A binder for this site must cover a hydrophobic patch of helix and strand while accommodating the charged side chains around its rim. The target is Fanconi anemia core complex-associated protein 24 from Actiniaria, possibly a single domain, and the binder is a 76-residue miniprotein. All structures and binding outcomes here are computed, not measured.

Target sequence: MAAPSTPRLHGALIPSGHVLLSEKWRDSEIGRSIKENHIRIMYDDHMSLVDFHPSNKVAIVFLSEAELIGGIDYKGRILKLTKSSFRCIVIAERTPLSEQYFAALQKFVVIERSLALLPVTTQSEAGKIIAHMVKMENKPANNPYRIKMKPVQTDKALLGTVQSIPGLGQKKALALLKEFKSIEVISRASVEAMSRVVGKACAEQVKTFIDNSNGRGAIRKQLIEHKQS

Starting binder: MSADEFIKEAYKIMQRNDGNFEEVIKEIKKLFKENGYGDVDLSLDDDDDDDDDYLFKILQKVTKTALELVINKREQ

## Trial 1

Y11F alters a binder helix 1 tyrosine that contacts target Leu118 and both packs against and hydrogen-bonds to Ile129 and His132. The mutation is expected to enhance affinity and is kept. In a shifted pose, Phe11 meets target Ile129, His132 and Met133, suggesting that this largely nonpolar surface suits a ring without a hydroxyl.

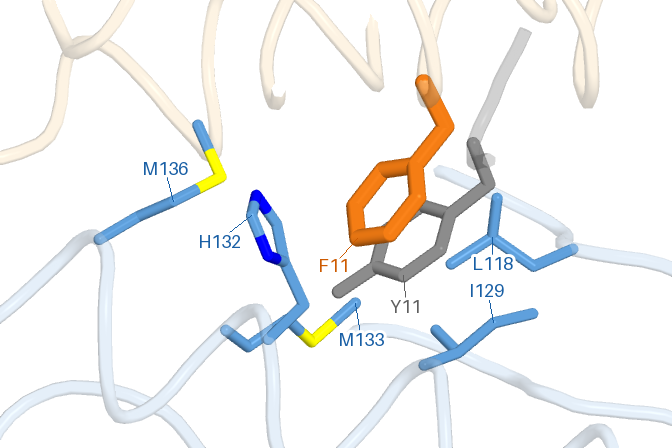
Y11F near target Ile129, His132 and Met133, with the old side chain gray, the new one orange and target residues blue. Dashes in these pictures mark polar contacts in a single prediction; the text follows the consensus of the predictions, so the two can differ.

## Trial 2

K12Y replaces a helix 1 lysine lacking steady target contact. Predicted affinity is essentially unchanged, so the parent sequence stays. Tyr12 only grazes target Glu125, probably burying little surface.

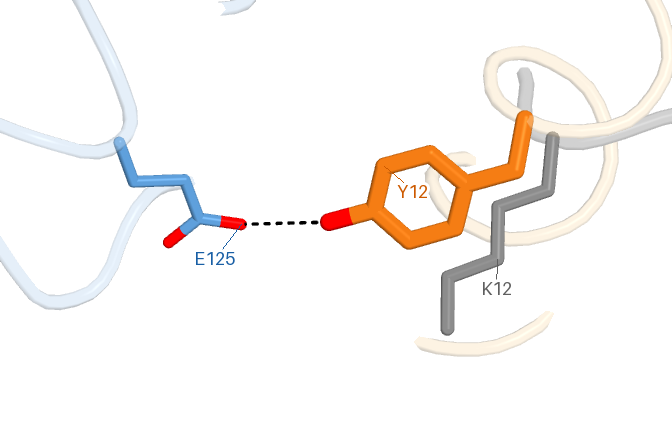
K12Y beside target Glu125.

## Trial 3

In M14I/D47E/E68D, binder Met14 rests on target Met136, Asp47 has no stable partner, and Glu68 brushes target Ile111. The set is expected to reduce affinity and is dropped. Ile14 merely skims target His132, while the acidic replacements change little. Lost methionine packing is a plausible but untested cause.

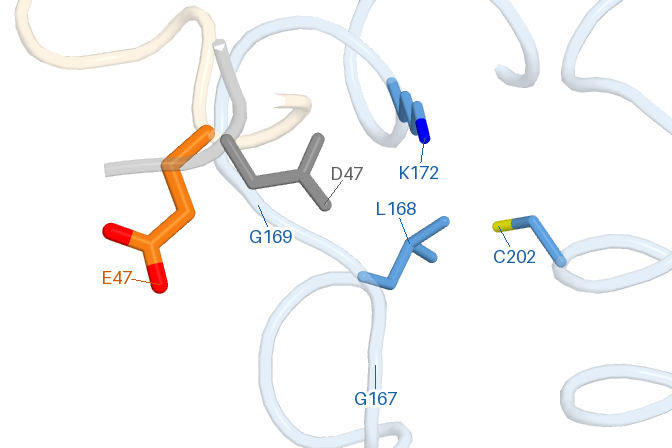
D47E near target Gly169 and Lys172.

## Trial 4

D48P/D53L changes an unengaged loop aspartate and helix 3 Asp53, which forms a salt bridge with target Arg87. The pair is expected to reduce affinity and is rejected. Pro48 makes no steady contact, and Leu53 lies against target Lys57 and Arg87 without offsetting their charge, a likely cost.

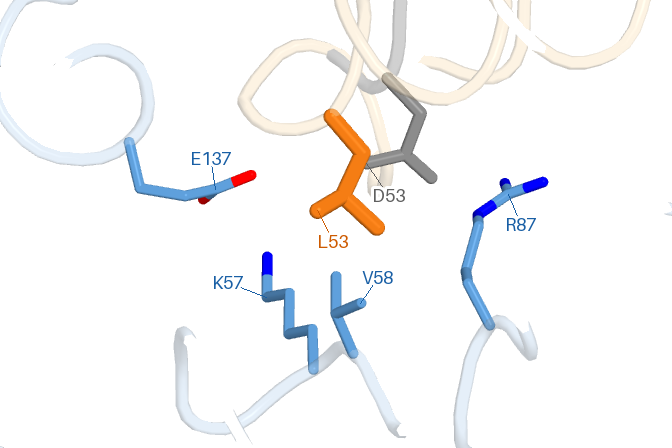
D53L with target Lys57 and Arg87.

## Trial 5

M14L/D48I/D50L involves Met14, on target Met136, the unengaged Asp48, and Asp50, which pairs with target Lys57 and makes a backbone hydrogen bond with Arg87. A reduction in affinity is expected, and the parent sequence stands. Leu14 retains its partner, but neither new loop residue holds the target, so losing Asp50's polar contacts may be responsible.

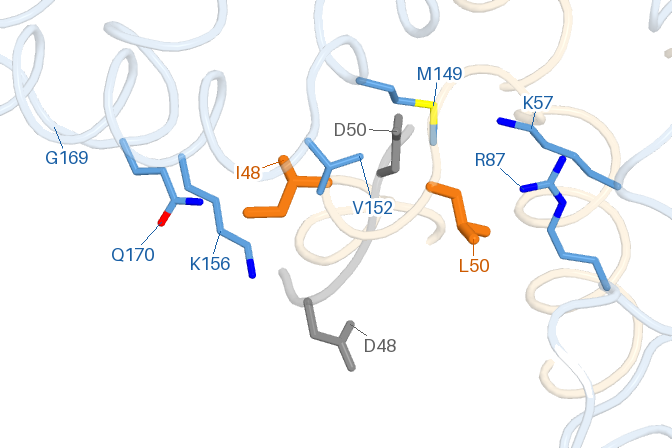
D50L and D48I near target Lys57, Arg87 and Met149.

## Trial 6

Q15A/D48P/D49E removes binder Gln15's hydrogen bond to target His132 and changes the unengaged Asp48 and Asp49, which grazes target Gln170. The combination is expected to enhance affinity and becomes the parent sequence. The pose shifts, with Ala15 lightly touching target His132 and Met136 and neither loop residue making steady contact. These contacts do not explain the gain.

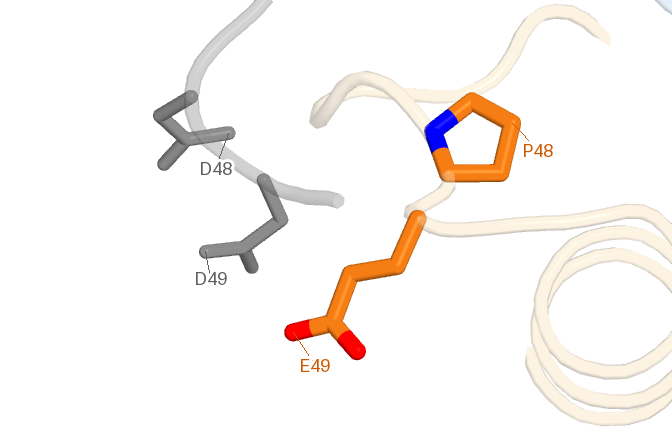
D49E and D48P, with the old binder laid onto the new pose and no target residue close enough to draw.

## Trial 7

Before K8T/F21A/D51L, binder Lys8 pairs with target Glu125, Phe21 rests on Met149, and Asp51 brushes Arg146 and Met149. These mutations are expected to reduce affinity sharply and are discarded. Thr8 grazes target Pro119, Ala21 meets Tyr145 and Leu51 meets Asn143. Losing a salt bridge and an aromatic side chain could both contribute.

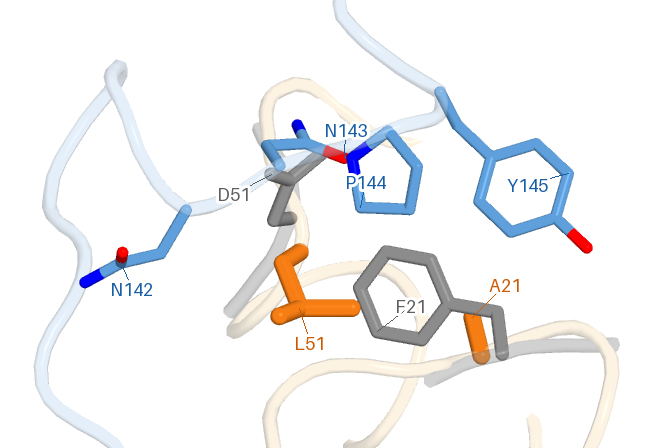
D51L and F21A near target Asn143 and Tyr145, with the old binder laid onto the new pose.

## Trial 8

A15P/D18A/D51L alters Ala15, lightly touching target His132 and Met136, Asp18, paired with target Lys139, and again Asp51. A large reduction in affinity is expected, so none is kept. Pro15 grazes target Met136, Leu51 packs against it, and Ala18 loses contact. Proline may distort helix 1, compounding the lost salt bridge.

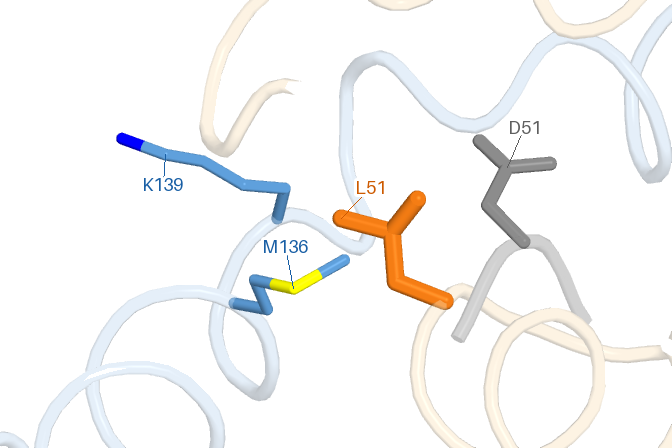
D51L near target Met136 and Lys139, with the old binder laid onto the new pose.

## Trial 9

I7T/D52S changes Ile7, which lies on target Leu118 and Pro119, and Asp52, which pairs with target Arg146 but sits close to Glu137. Together they are expected to enhance affinity, and both carry forward. Thr7 retains the Leu118 contact, while Ser52 hydrogen-bonds to target Arg87 and Glu137. Relieved charge repulsion may explain the gain, although neither mutation is tested alone.

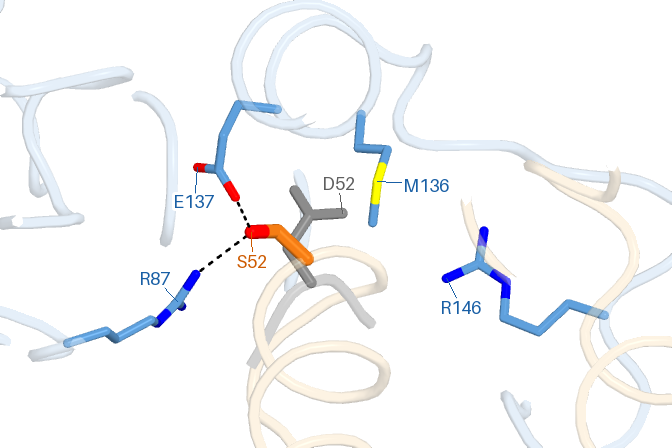
D52S among target Arg87, Glu137 and Arg146.

## Trial 10

D53L/Q60K replaces Asp53, paired with target Arg87, and Gln60, resting on target Leu115. The pair is expected to reduce affinity greatly and is rejected. Leu53 moves against target Glu137, and Lys60 lies along Ser114 to Ala116, near Arg87. Exchanging attraction to that arginine for repulsion is probably unfavorable.

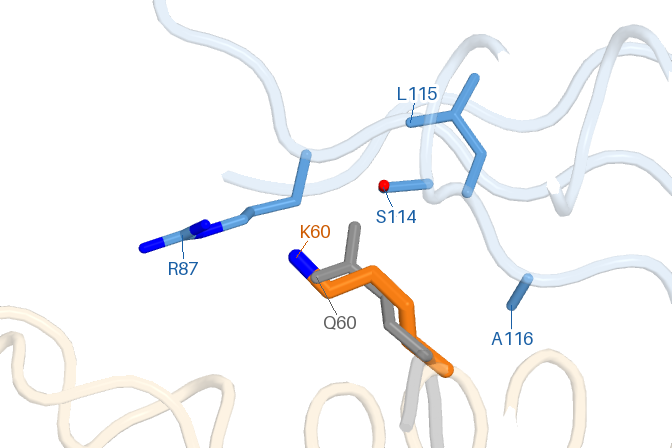
Q60K near target Arg87, Ser114, Leu115 and Ala116.

## Trial 11

F11Y/D53E/L67P alters three contacts: Phe11 with target Ile129, His132, Met133 and Met136, Asp53 with Arg87, and Leu67 with Gln106, Val110 and Ile111. The variant is expected to reduce affinity severely and is dropped. No reliable binding geometry emerges, leaving its contacts unknown. Proline may disrupt helix 3, and Tyr11 reverses an earlier gain.

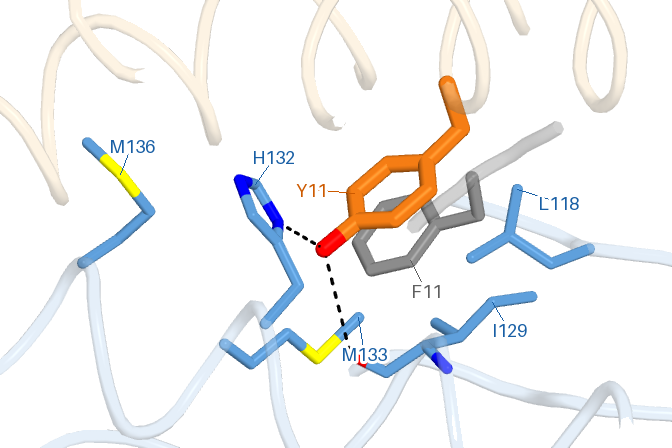
F11Y with target Ile129, His132, Met133 and Met136.

## Trial 12

F11V/E22F/F56Y changes Phe11 in the same patch, Glu22 on target Ile147, and Phe56 on target Arg87, Cys88 and Ile89. This set is expected to reduce affinity, leaving the parent sequence in place. Val11 reaches only target His132 and Met133, and Phe22 disengages. Tyr56 gains a hydrogen bond to target Glu137, apparently too little to compensate.

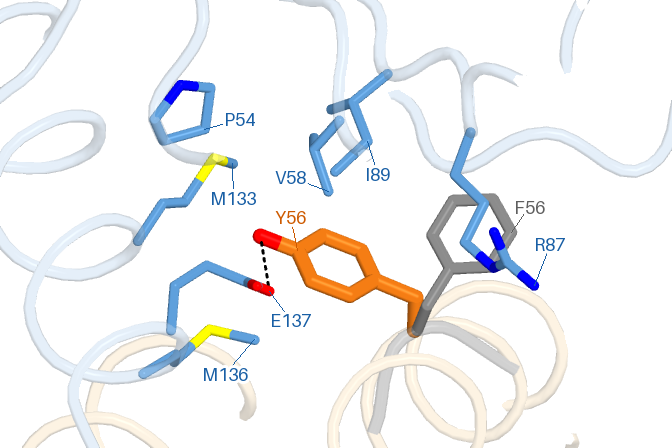
F56Y near target Arg87, Ile89 and Glu137, with the old binder laid onto the new pose.

## Trial 13

In G19D/S52K/L59T, Gly19 makes a backbone hydrogen bond with target Asn143, Ser52 bridges Arg87 and Glu137, and Leu59 rests on Ala116. Affinity is expected to be greatly reduced, and the set is discarded. Asp19 loses contact, Lys52 engages only target Glu137, and Thr59 stays on Ala116. Any of the three could contribute.

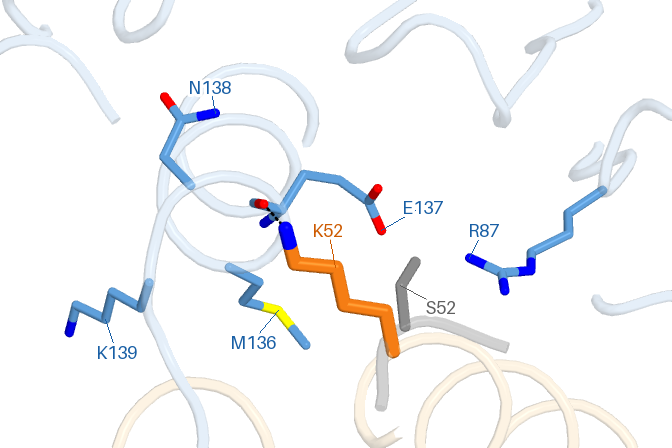
S52K near target Arg87 and Glu137.

## Trial 14

D53L alone removes the binder carboxylate that pairs with target Arg87. It is expected to reduce affinity markedly and is rejected. Leu53 packs against target Lys57 and Arg87, the pose shifts, and binder Asp50 also loses its Arg87 salt bridge. This basic patch appears to need a countercharge, consistent with trials 4 and 10.

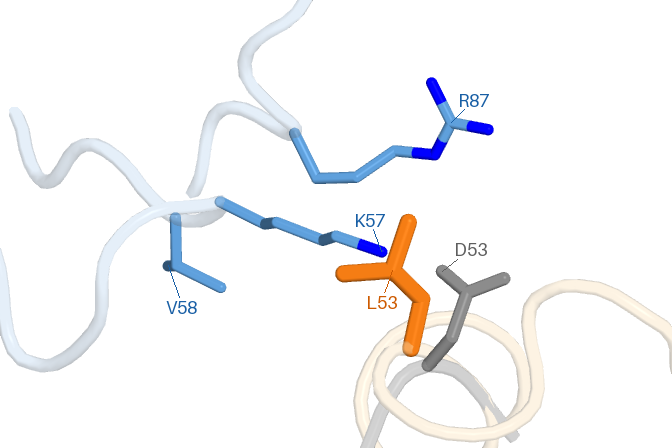
D53L beside target Lys57, Val58 and Arg87.

## Trial 15

G19N/E22K/P48N changes Gly19, hydrogen-bonded to target Asn143, Glu22, on Ile147, and Pro48, which brushes Met149. These mutations are expected to reduce affinity substantially and are not kept. Asn19 hydrogen-bonds to the target backbone at Met136, Lys139 and Asn142, Lys22 meets Pro144, and Asn48 grazes Lys148. The accompanying shift separates binder Asp50 and Ser52 from target Arg87, perhaps outweighing the new bonds.

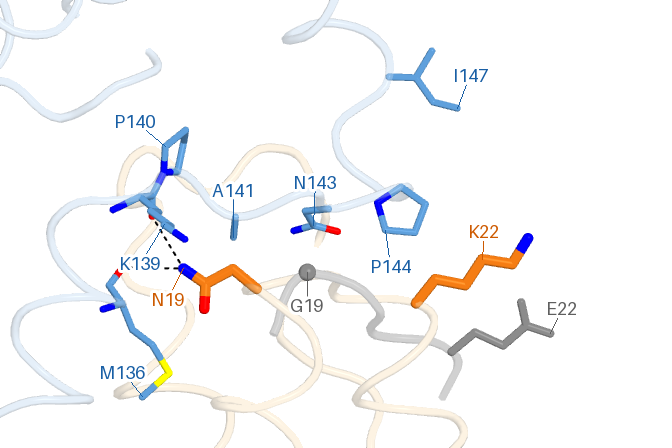
G19N and E22K near target Met136, Lys139, Pro144 and Ile147.

## Trial 16

D4P/Q60R/L67A replaces Asp4, which touches target Pro119 and pairs with Arg94, Gln60, on Leu115, and Leu67, on Gln106, Val110 and Ile111. Affinity is expected to be about the same, and the parent sequence remains. Pro4, Arg60 and Ala67 retain target Pro119, Leu115 and Gln106, respectively. A new hydrogen bond from binder Ser2 to target Arg94 may offset some losses.

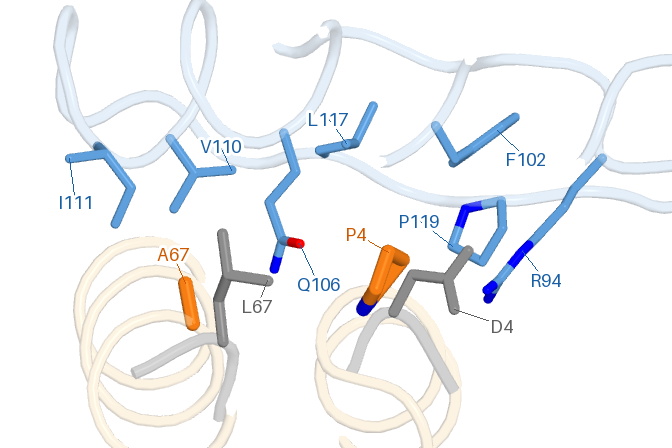
D4P and L67A near target Arg94, Gln106, Val110 and Pro119.

## Trial 17

L59T alone changes the helix 3 leucine resting on target Ala116. It is expected to reduce affinity strongly and is rejected. Thr59 contacts target Ala116 and Leu118, but binder Phe11 loses target Met133 and Met136. A polar, β-branched residue probably unsettles this hydrophobic packing, which could also account for trial 13.

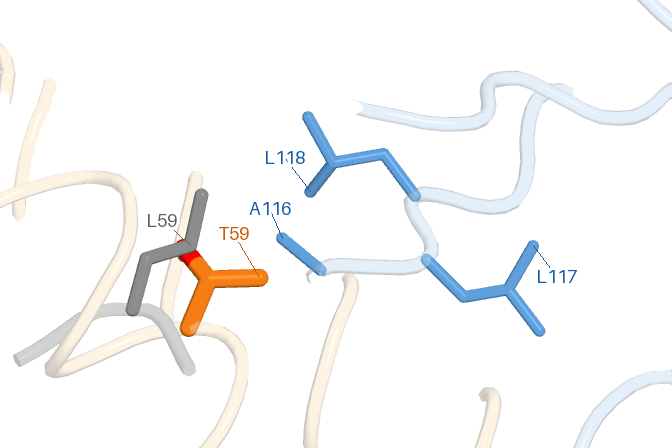
L59T beside target Ala116, Leu117 and Leu118.

## The resulting design

The best design, from trial 9, carries I7T/Y11F/Q15A/D48P/D49E/D52S. Its interface is confidently modelled, and it is expected to have much greater affinity than the starting binder.

Final binder: MSADEFTKEAFKIMARNDGNFEEVIKEIKKLFKENGYGDVDLSLDDDPEDDSDYLFKILQKVTKTALELVINKREQ

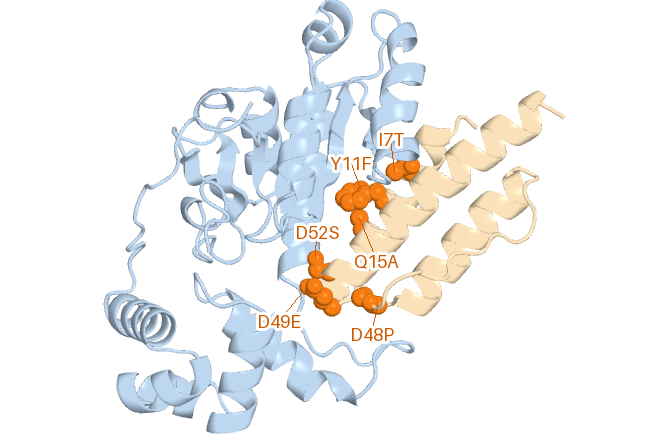
The final complex, with the target pale blue, the binder pale orange and side chains differing from the start as orange spheres.

The predictions favor a hydrophobic center: binder Phe11 against target Ile129, His132, Met133 and Met136, and Leu59 against Ala116. Binder Met14 on target Met136 and Phe56 on Arg87, Cys88 and Ile89 extend this surface, although neither is tested alone.

At the rim, the predictions favor binder Asp53 opposite target Arg87, which also pairs with Glu49 and Asp50 in the final model. A small, neutral hydrogen-bonding residue appears to suit binder position 52, between target Arg87 and Glu137. Less directly, they support keeping Gly19 and the salt bridges from binder Lys8, Asp18 and Asp51 to target Glu125, Lys139 and Arg146. Binder positions 4, 12 and 67 seem more tolerant.

The clearest things to avoid are leucine at binder position 53, threonine at 59 and tyrosine at 11. Proline at 15 or 67 and lysine at 60 are also suspect, but appear only alongside other mutations.